Designing a nanobody against a putative transcriptional regulator from Negativicutes

The surface this nanobody covers is a patch of helices and adjoining loops on a putative transcriptional regulator from Negativicutes. It offers nonpolar side chains, polar ones such as lysine, asparagine and glutamine, and exposed stretches of backbone. Nothing here rests on measurement: every structure and every effect on binding is a computed prediction.

Target sequence: MSTIGKQLLLLRESKGLSQNQLANISKVPQSAISEIESGKRKNPGIIYFQKLSIALGVTLLELTSADSPECLPETPKKRKNGACDFH

Starting nanobody sequence: EVQLVESGGGVVQPGGSLRLSCAASGFTISDLYMYWYRQAAGIERELIASIAIDGSIAYVDSVKGRFTISRDNSENTMYLQMNSLRAEDTGLYYCAALDPYSDSTDLYWGQGTLVTVSS

A model of the two together, with the target as the first chain:
């Protein structure tokens, strides 16, 4: 299961954006966003992730890193803006 | 209805600076995702900078360190400070906005302001 697809889904939803809205901002096809999030597209090109990260207002590292902490289940403290804080 | 009006474009020498403004009406800019795009002749508009509702900011690599996006909620205006300008930065600059809670998935667009970097 793709952790990058899960990270994209998490960030997009935390920003309150639909797949179509993100597609309109980023110029990445909505179908590609859907395939990445579902895990159907395991190796999307770096160009797509560059466009998606800018549209979401995050770094490419935040979007693509499988080793970065996502919102951890124990004690994530979400800020109003959707960023995850740790204690 | 959101309306966006860009200003501040002009002709500048390489290495120079310009500050673009995007004045919004019809909505409070702190409720919107806001973006700068640019379009050089013969290519599609490209997203170059973003400022999210939560204040998160991102830039395309070609402008990092040279361009700074900001907003002033009291003036309901977004800015793009462009420093160390190069000929490749020449183009039509658009501001755009998205209301994530709207029925529409479309962006609102300004009319664009022209930036020309030439010796």
């Amino acid at each position: 299961m793709s952790t990058i697809g899960k990270q994209l889904l998490l960030l997009r939803e935390s920003k309150g954006l639909s797949q179509n809205q993100l597609a309109n901002i980023s110029k990445v096809p909505q179908s590609a966003i859907s395939e990445i999030e579902s895990g159907k597209r395991k190796n999307p090109g770096i160009i797509y992730f560059q466009k998606l990260s800018i549209a979401l207002g995050v770094t490419l590292l935040e979007l693509t890193s499988a080793d970065s902490p996502e919102c951890l289940p124990e004690t994530p403290k979400k800020r109003k803006n959707g960023a995850c804080d740790f204690h | 209805e959101v309306q966006l009006v860009e200003s501040g474009g002009g002709v500048v020498q390489p290495g120079g600076s310009l500050r673009l403004s995007c004045a919004a009406s019809g909505f409070t800019i702190s409720d919107l995702y806001m973006y700068w795009y640019r379009q050089a002749a013969g290519i599609e508009r490209e997203l170059i900078a973003s400022i999210a509702i939560d204040g998160s900011i991102a830039y395309v690599d070609s402008v990092k360190g040279r361009f700074t996006i900001s907003r002033d909620n009291s003036e309901n205006t977004m800015y793009l400070q462009m420093n160390s300008l190069r000929a490749e930065d020449t183009g039509l600059y658009y501001c755009a906005a998205l209301d994530p809670y709207s029925d529409s998935t479309d962006l609102y667009w300004g009319q664009g302001t022209l930036v020309t970097v030439s010796s």

Residues are numbered sequentially along each chain, not by an antibody scheme. In the starting model, binder Tyr33 and Tyr35, in the first binding loop (CDR1), reach target Lys15, Leu17, Ile25 and Ala55. CDR2 and nearby framework residues gather around target Ile54, while CDR3 lies along the target helix bearing Asn20, Gln21, Asn24 and Ile25. Each design below makes one edit to the best design so far and is compared with it.

In the Ala58 to His variant, predicted recognition of the target is far poorer. Binder Ala58, in CDR2, rests against target Ile54 and Gly57. Histidine keeps those contacts, extends to target Val58 and Thr59, and forms a hydrogen bond to the Val58 backbone. The added contacts do not explain the loss, though a ring may be costly to accommodate where a methyl group sits close to the target. Alanine stays.

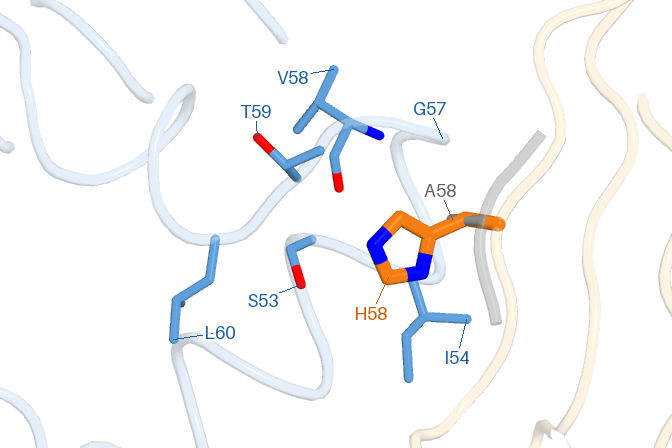
Binder Ala58 to His near target Ile54, Gly57, Val58 and Thr59, with the old side chain gray, the new one orange and the target's residues blue. Throughout, dashed lines are the polar contacts of just the one model drawn; the description keeps to bonds found in a majority of the models.

Consider Tyr33 to Trp, which hurts predicted binding. In CDR1, the tyrosine lies against target Lys15 and Leu17 and hydrogen bonds to the Lys15 backbone. Tryptophan still meets both residues and also reaches target Leu56, but the hydrogen bond disappears. The broader ring apparently cannot make up for a well-placed polar group, and the edit is dropped.

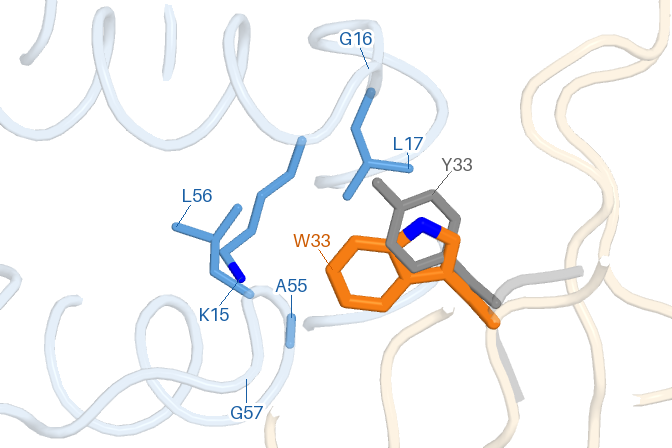
Binder Tyr33 to Trp beside target Lys15, Leu17 and Leu56.

The Ser56 to Tyr variant is expected to bind the target far worse. This CDR2 serine only grazes target Lys15 and Gly57, and with tyrosine in its place the complex cannot be modelled reliably. There are no new contacts to interpret, but one possibility is that the space beside the serine is too narrow for an aromatic ring. Serine is retained.

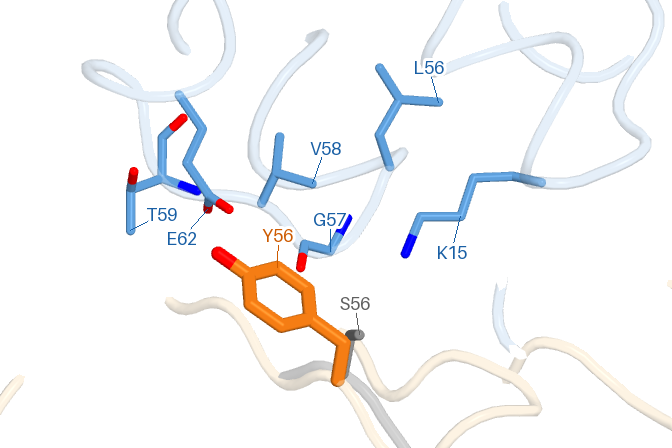
Binder Ser56 to Tyr, laid onto the earlier design's pose, near target Lys15, Leu56 and Gly57.

Changing Asp54 to Ala leaves predicted binding about the same. The CDR2 aspartate forms a salt bridge with target Lys15, whereas alanine has no lasting contact with the target. Meanwhile, binder Ser56 gains a hydrogen bond to the backbone of target Gly57. That bond may offset the loss, or the salt bridge may be worth little, as is common for charge pairs exposed to water. The edit is not carried forward.

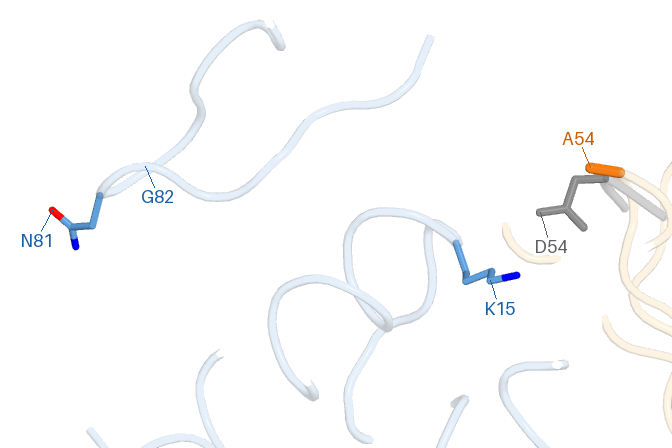
Binder Asp54 to Ala with target Lys15, Asn81 and Gly82.

In the Pro100 to Ser variant, computed recognition of the target is poorer. The CDR3 proline brushes target Gly16, Leu17 and Gln21. Serine holds no steady contact there, although binder Ser104 gains a backbone hydrogen bond to target Gln21. The contacts give no clear cause; perhaps the small, polar serine lacks the nonpolar surface that proline presents. The starting sequence remains the best design so far.

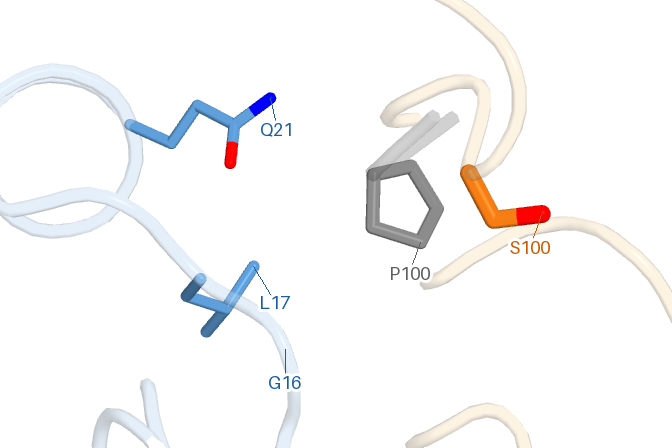
Binder Pro100 to Ser beside target Gly16, Leu17 and Gln21.

Now take Ala58 to Trp, which greatly hurts predicted binding. Alanine fits against target Ile54 and Gly57, but the tryptophan variant settles into no trustworthy arrangement on the target. Since histidine also fares badly at this CDR2 position, the likely lesson is one of size. Glycine has no side chain, so a binder can approach it closely, leaving little room for a ring. Alanine again stays.

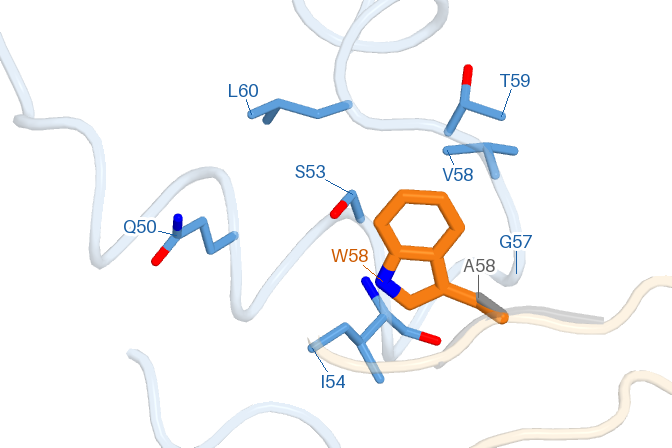
Binder Ala58 to Trp with target Ser53, Ile54, Gly57 and Val58.

The Thr105 to Asp variant is predicted to bind the target better. In CDR3, threonine sits against target Asn20 and Gln21 and hydrogen bonds to target Asn24 through both its backbone and its side chain. Aspartate keeps the packing and the backbone bond but gives up the side-chain bond. The contacts alone therefore do not explain the gain, although a short side chain with a flat, polar end may suit this amide-rich helix face. This becomes the best design so far.

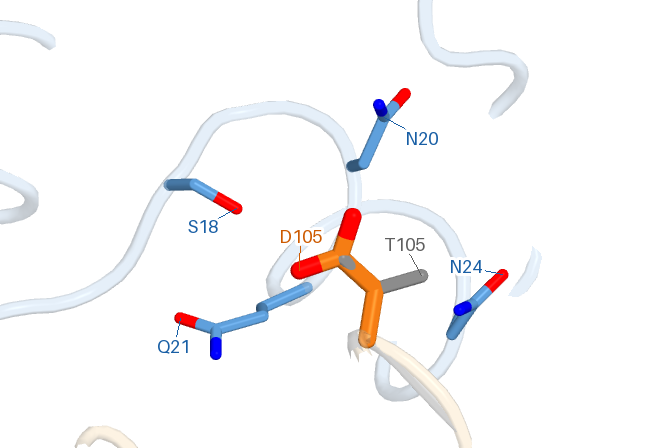
Binder Thr105 to Asp beside target Ser18, Asn20, Gln21 and Asn24.

Changing Tyr33 to His makes predicted binding stronger. Histidine preserves the tyrosine's hydrogen bond to the backbone of target Lys15 and its contact with Lys15 and Leu17. Elsewhere, binder Ser56 gains a hydrogen bond to target Lys15 and settles against target Gly57, and binder Pro100 closes onto target Gly16. Binder Tyr35, however, loses its bond to the backbone of target Ala55. Set beside the tryptophan result, this suggests that a compact ring able to keep the Lys15 bond lets neighbouring loops sit closer. His33 is carried forward with Asp105.

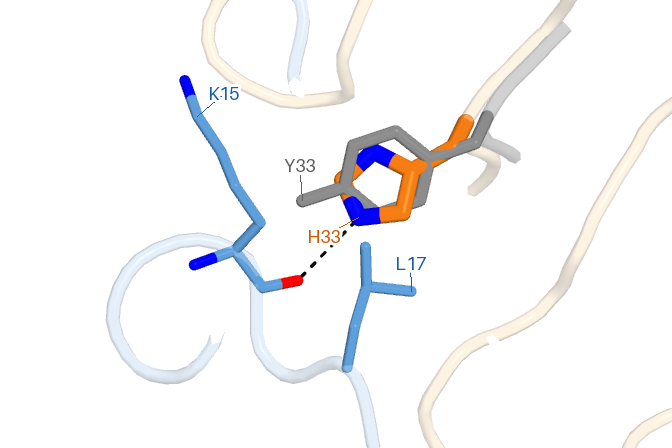
Binder Tyr33 to His with target Lys15 and Leu17.

In the Ala52 to Leu variant, modelled recognition of the target is better. The CDR2 alanine scarcely reaches target Lys15, while leucine nestles against Lys15, Leu56 and Gly57. The hydrogen bond from binder Tyr35 to the backbone of target Ala55 also returns. Leucine probably fills space that alanine leaves empty, and its hydrocarbon suits both a target leucine and the long nonpolar stem of a lysine. Leu52 joins His33 and Asp105 in the best design so far.

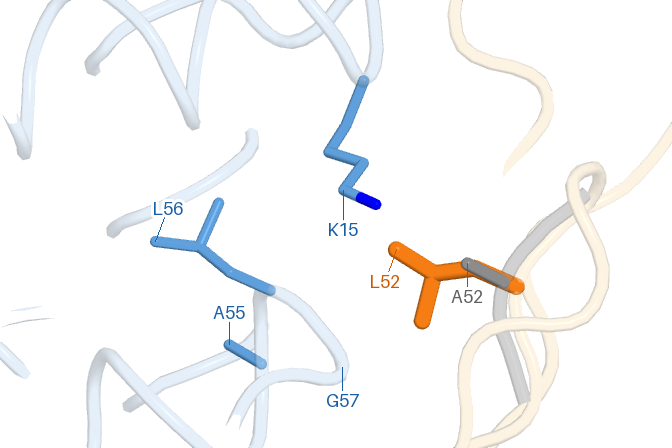
Binder Ala52 to Leu among target Lys15, Ala55, Leu56 and Gly57.

Turn to Ile57 to Thr, which does not appreciably change predicted binding. Either residue at this CDR2 position makes only glancing contact with target Gly57. Both branch at the beta carbon, so the swap may preserve the local backbone while changing polarity where the target hardly senses it. The binder keeps isoleucine.

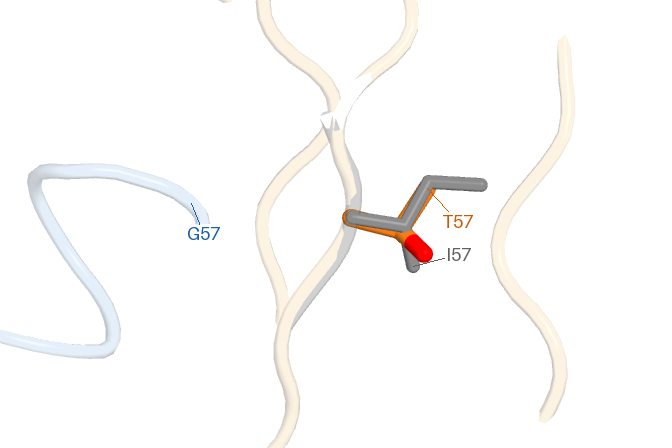
Binder Ile57 to Thr near target Gly57.

The Asp106 to Glu variant is expected to bind about equally well. The CDR3 aspartate lies just within reach of target Asn24, and so does glutamate. Lengthening the side chain by a methylene group keeps the charge and finds no new partner, which fits a position at the rim of the interface. Aspartate stays.

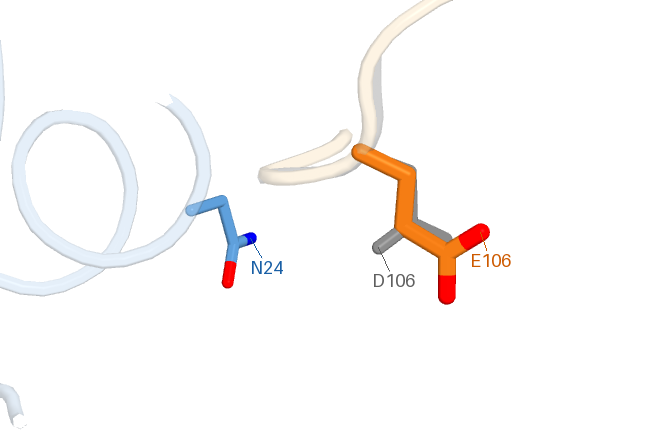
Binder Asp106 to Glu near target Asn24.

Changing Leu52 to Tyr makes computed binding far weaker. Tyrosine retains the leucine's contacts with target Lys15, Leu56 and Gly57, adds Leu17 and Ala55, and hydrogen bonds to the Ala55 backbone. But binder His33 loses its packing against target Lys15 and Leu17, and binder Tyr35 loses its own bond to target Ala55. The large CDR2 ring seems to take over surface that CDR1 already uses, so its new contacts come at its neighbours' expense. Leucine is retained.

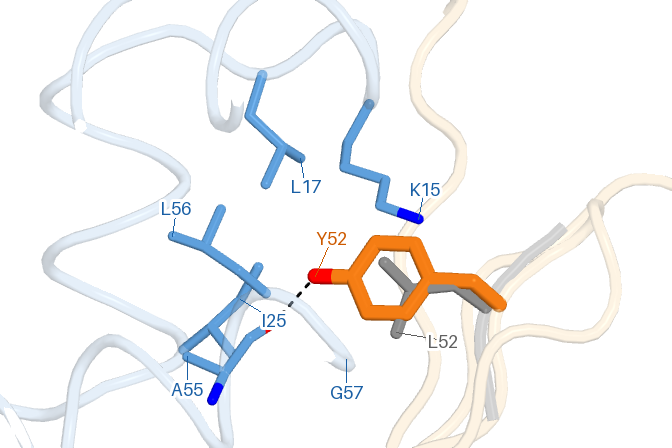
Binder Leu52 to Tyr among target Lys15, Leu17, Ala55, Leu56 and Gly57.

In the Asp105 to Asn variant, predicted recognition of the target is intact. Like aspartate, asparagine lies against target Asn20 and Gln21 and makes the backbone hydrogen bond to target Asn24. The two side chains have nearly the same shape but differ in charge, so the earlier gain over threonine probably does not depend on a negative charge. The best design so far keeps Asp105.

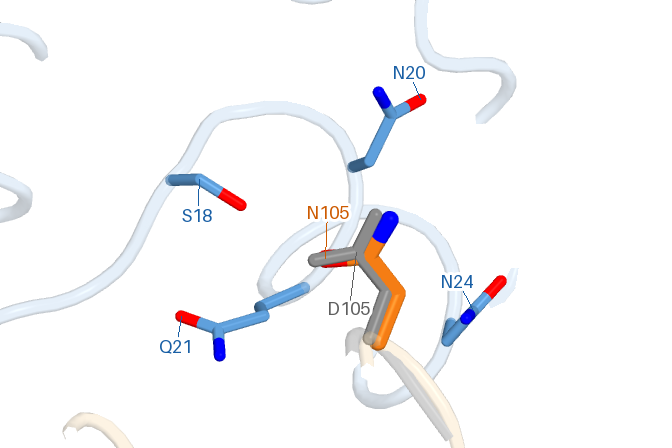
Binder Asp105 to Asn beside target Ser18, Asn20, Gln21 and Asn24.

Next comes Pro100 to Thr, which leaves predicted binding much as it is. Proline now rests on target Gly16, whereas threonine skims target Lys15, Gly16, Leu17 and Gln21. Nearby in CDR3, binder Leu98 loses contact with target Ile25, and binder Leu107 with target Asn24, at no evident cost. Threonine's methyl group may supply nonpolar surface that serine lacks, but the two edits are made in different backgrounds, so the comparison is uncertain. Proline stays.

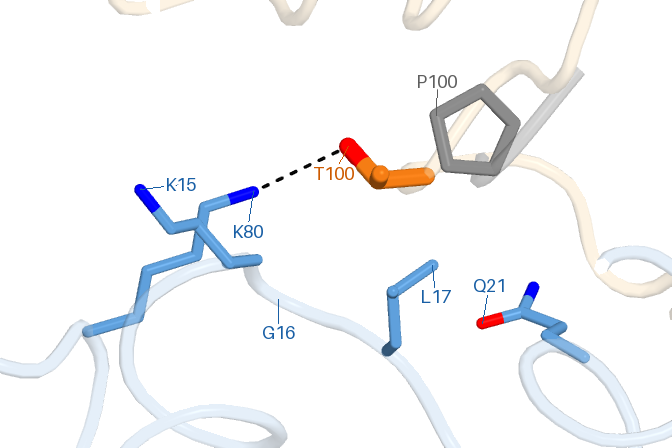
Binder Pro100 to Thr with target Lys15, Gly16, Leu17 and Gln21.

The Ser50 to Lys variant is predicted to bind the target far worse. This CDR2 serine tucks against target Ile54 and hydrogen bonds to its backbone. The lysine variant yields no dependable model of the complex. A long, charged side chain would plausibly struggle both to reproduce that short-range bond and to fit beside a nonpolar isoleucine. The edit is discarded.

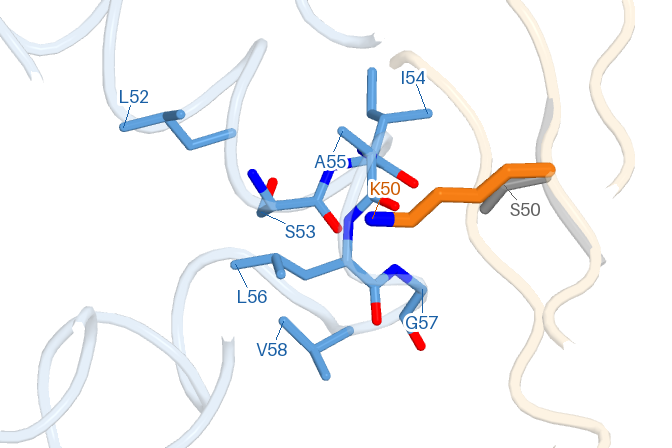
Binder Ser50 to Lys, laid onto the earlier design's pose, near target Ser53, Ile54 and Ala55.

Changing Asp99 to Ser makes no real difference to modelled binding. Both residues sit at the fringe of target Gln21, and removing the charge neither creates nor breaks a contact. This CDR3 side chain appears to contribute little directly to the interface, and aspartate is left in place.

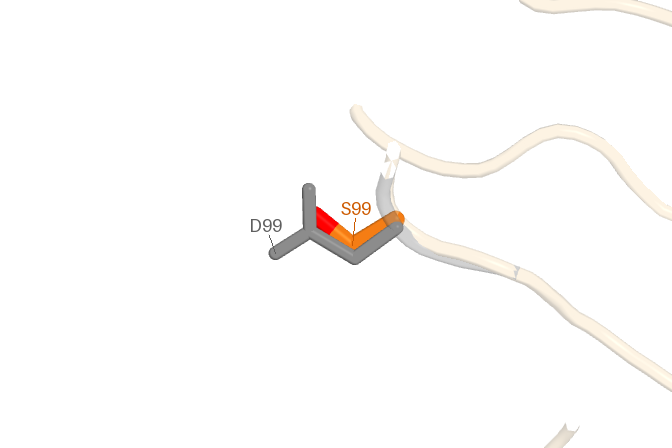
Binder Asp99 to Ser, with no target residue close enough to be drawn.

In the Leu52 to Glu variant, predicted recognition of the target is far poorer. Leucine fits against target Lys15, Leu56 and Gly57, but with glutamate the binder's placement becomes uncertain. Although the nearby lysine might seem a natural partner for an acid, the likely difficulty is that a carboxylate must shed water to enter a partly nonpolar site. Leucine remains.

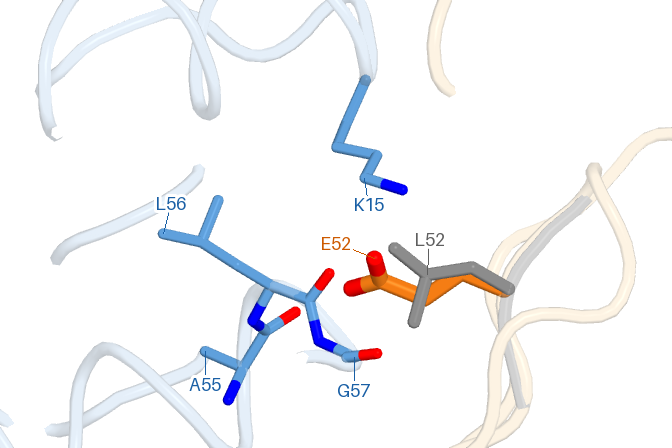
Binder Leu52 to Glu, laid onto the earlier design's pose, among target Lys15, Ala55, Leu56 and Gly57.

Consider Tyr59 to Phe, which has little effect on predicted binding. The CDR2 ring makes only marginal contact with target Ile54, with or without its hydroxyl group. That group therefore seems unimportant to the interface, and the edit is not adopted.

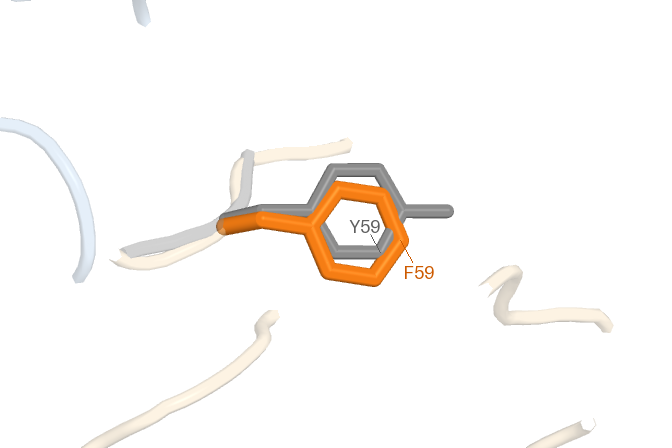
Binder Tyr59 to Phe, with the old binder laid onto the new pose and no target residue close enough to be drawn.

The best design overall carries Tyr33 to His, Ala52 to Leu and Thr105 to Asp, one edit in each binding loop. It is predicted to bind far better than the starting nanobody, and its interface is modelled with confidence.

Final nanobody sequence: EVQLVESGGGVVQPGGSLRLSCAASGFTISDLHMYWYRQAAGIERELIASILIDGSIAYVDSVKGRFTISRDNSENTMYLQMNSLRAEDTGLYYCAALDPYSDSDDLYWGQGTLVTVSS

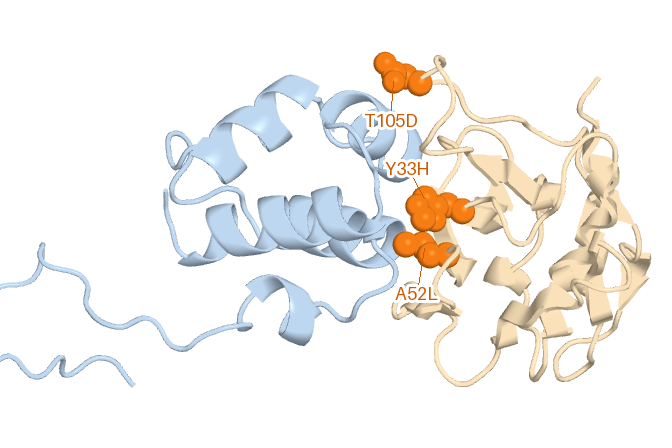
The whole final complex, with the target pale blue, the binder pale orange and the side chains that differ from the start shown as orange spheres.

The predictions favor a binder that fits closely around target Lys15 and the stretch from Ile54 to Gly57. At binder position 33, they prefer a compact ring that hydrogen bonds to the Lys15 backbone, with histidine ahead of tyrosine and tryptophan behind both. At position 52, they prefer a medium-sized nonpolar side chain, leucine. Binder positions 50, 56 and 58 appear to need small residues: serines that can hydrogen bond at the first two, and alanine at the third.

Along the target helix from Asn20 to Ile25, aspartate and asparagine serve about equally at binder position 105, where the backbone bonds to target Asn24. Binder Tyr35 and Tyr37 supply further hydrogen bonds to the target backbone, while binder Leu47, Val60, Leu98 and Leu107 cover target Ile54 and Ile25, though no edit tests these residues. Binder positions 54, 57, 59, 99 and 106 tolerate the substitutions tried, and position 100 accepts proline or threonine. The predictions argue against serine at 100, bulky rings at 52, 56 or 58, and long charged side chains at 50 or 52. Above all, they favor side chains that fill the available space while leaving their neighbours' contacts in place.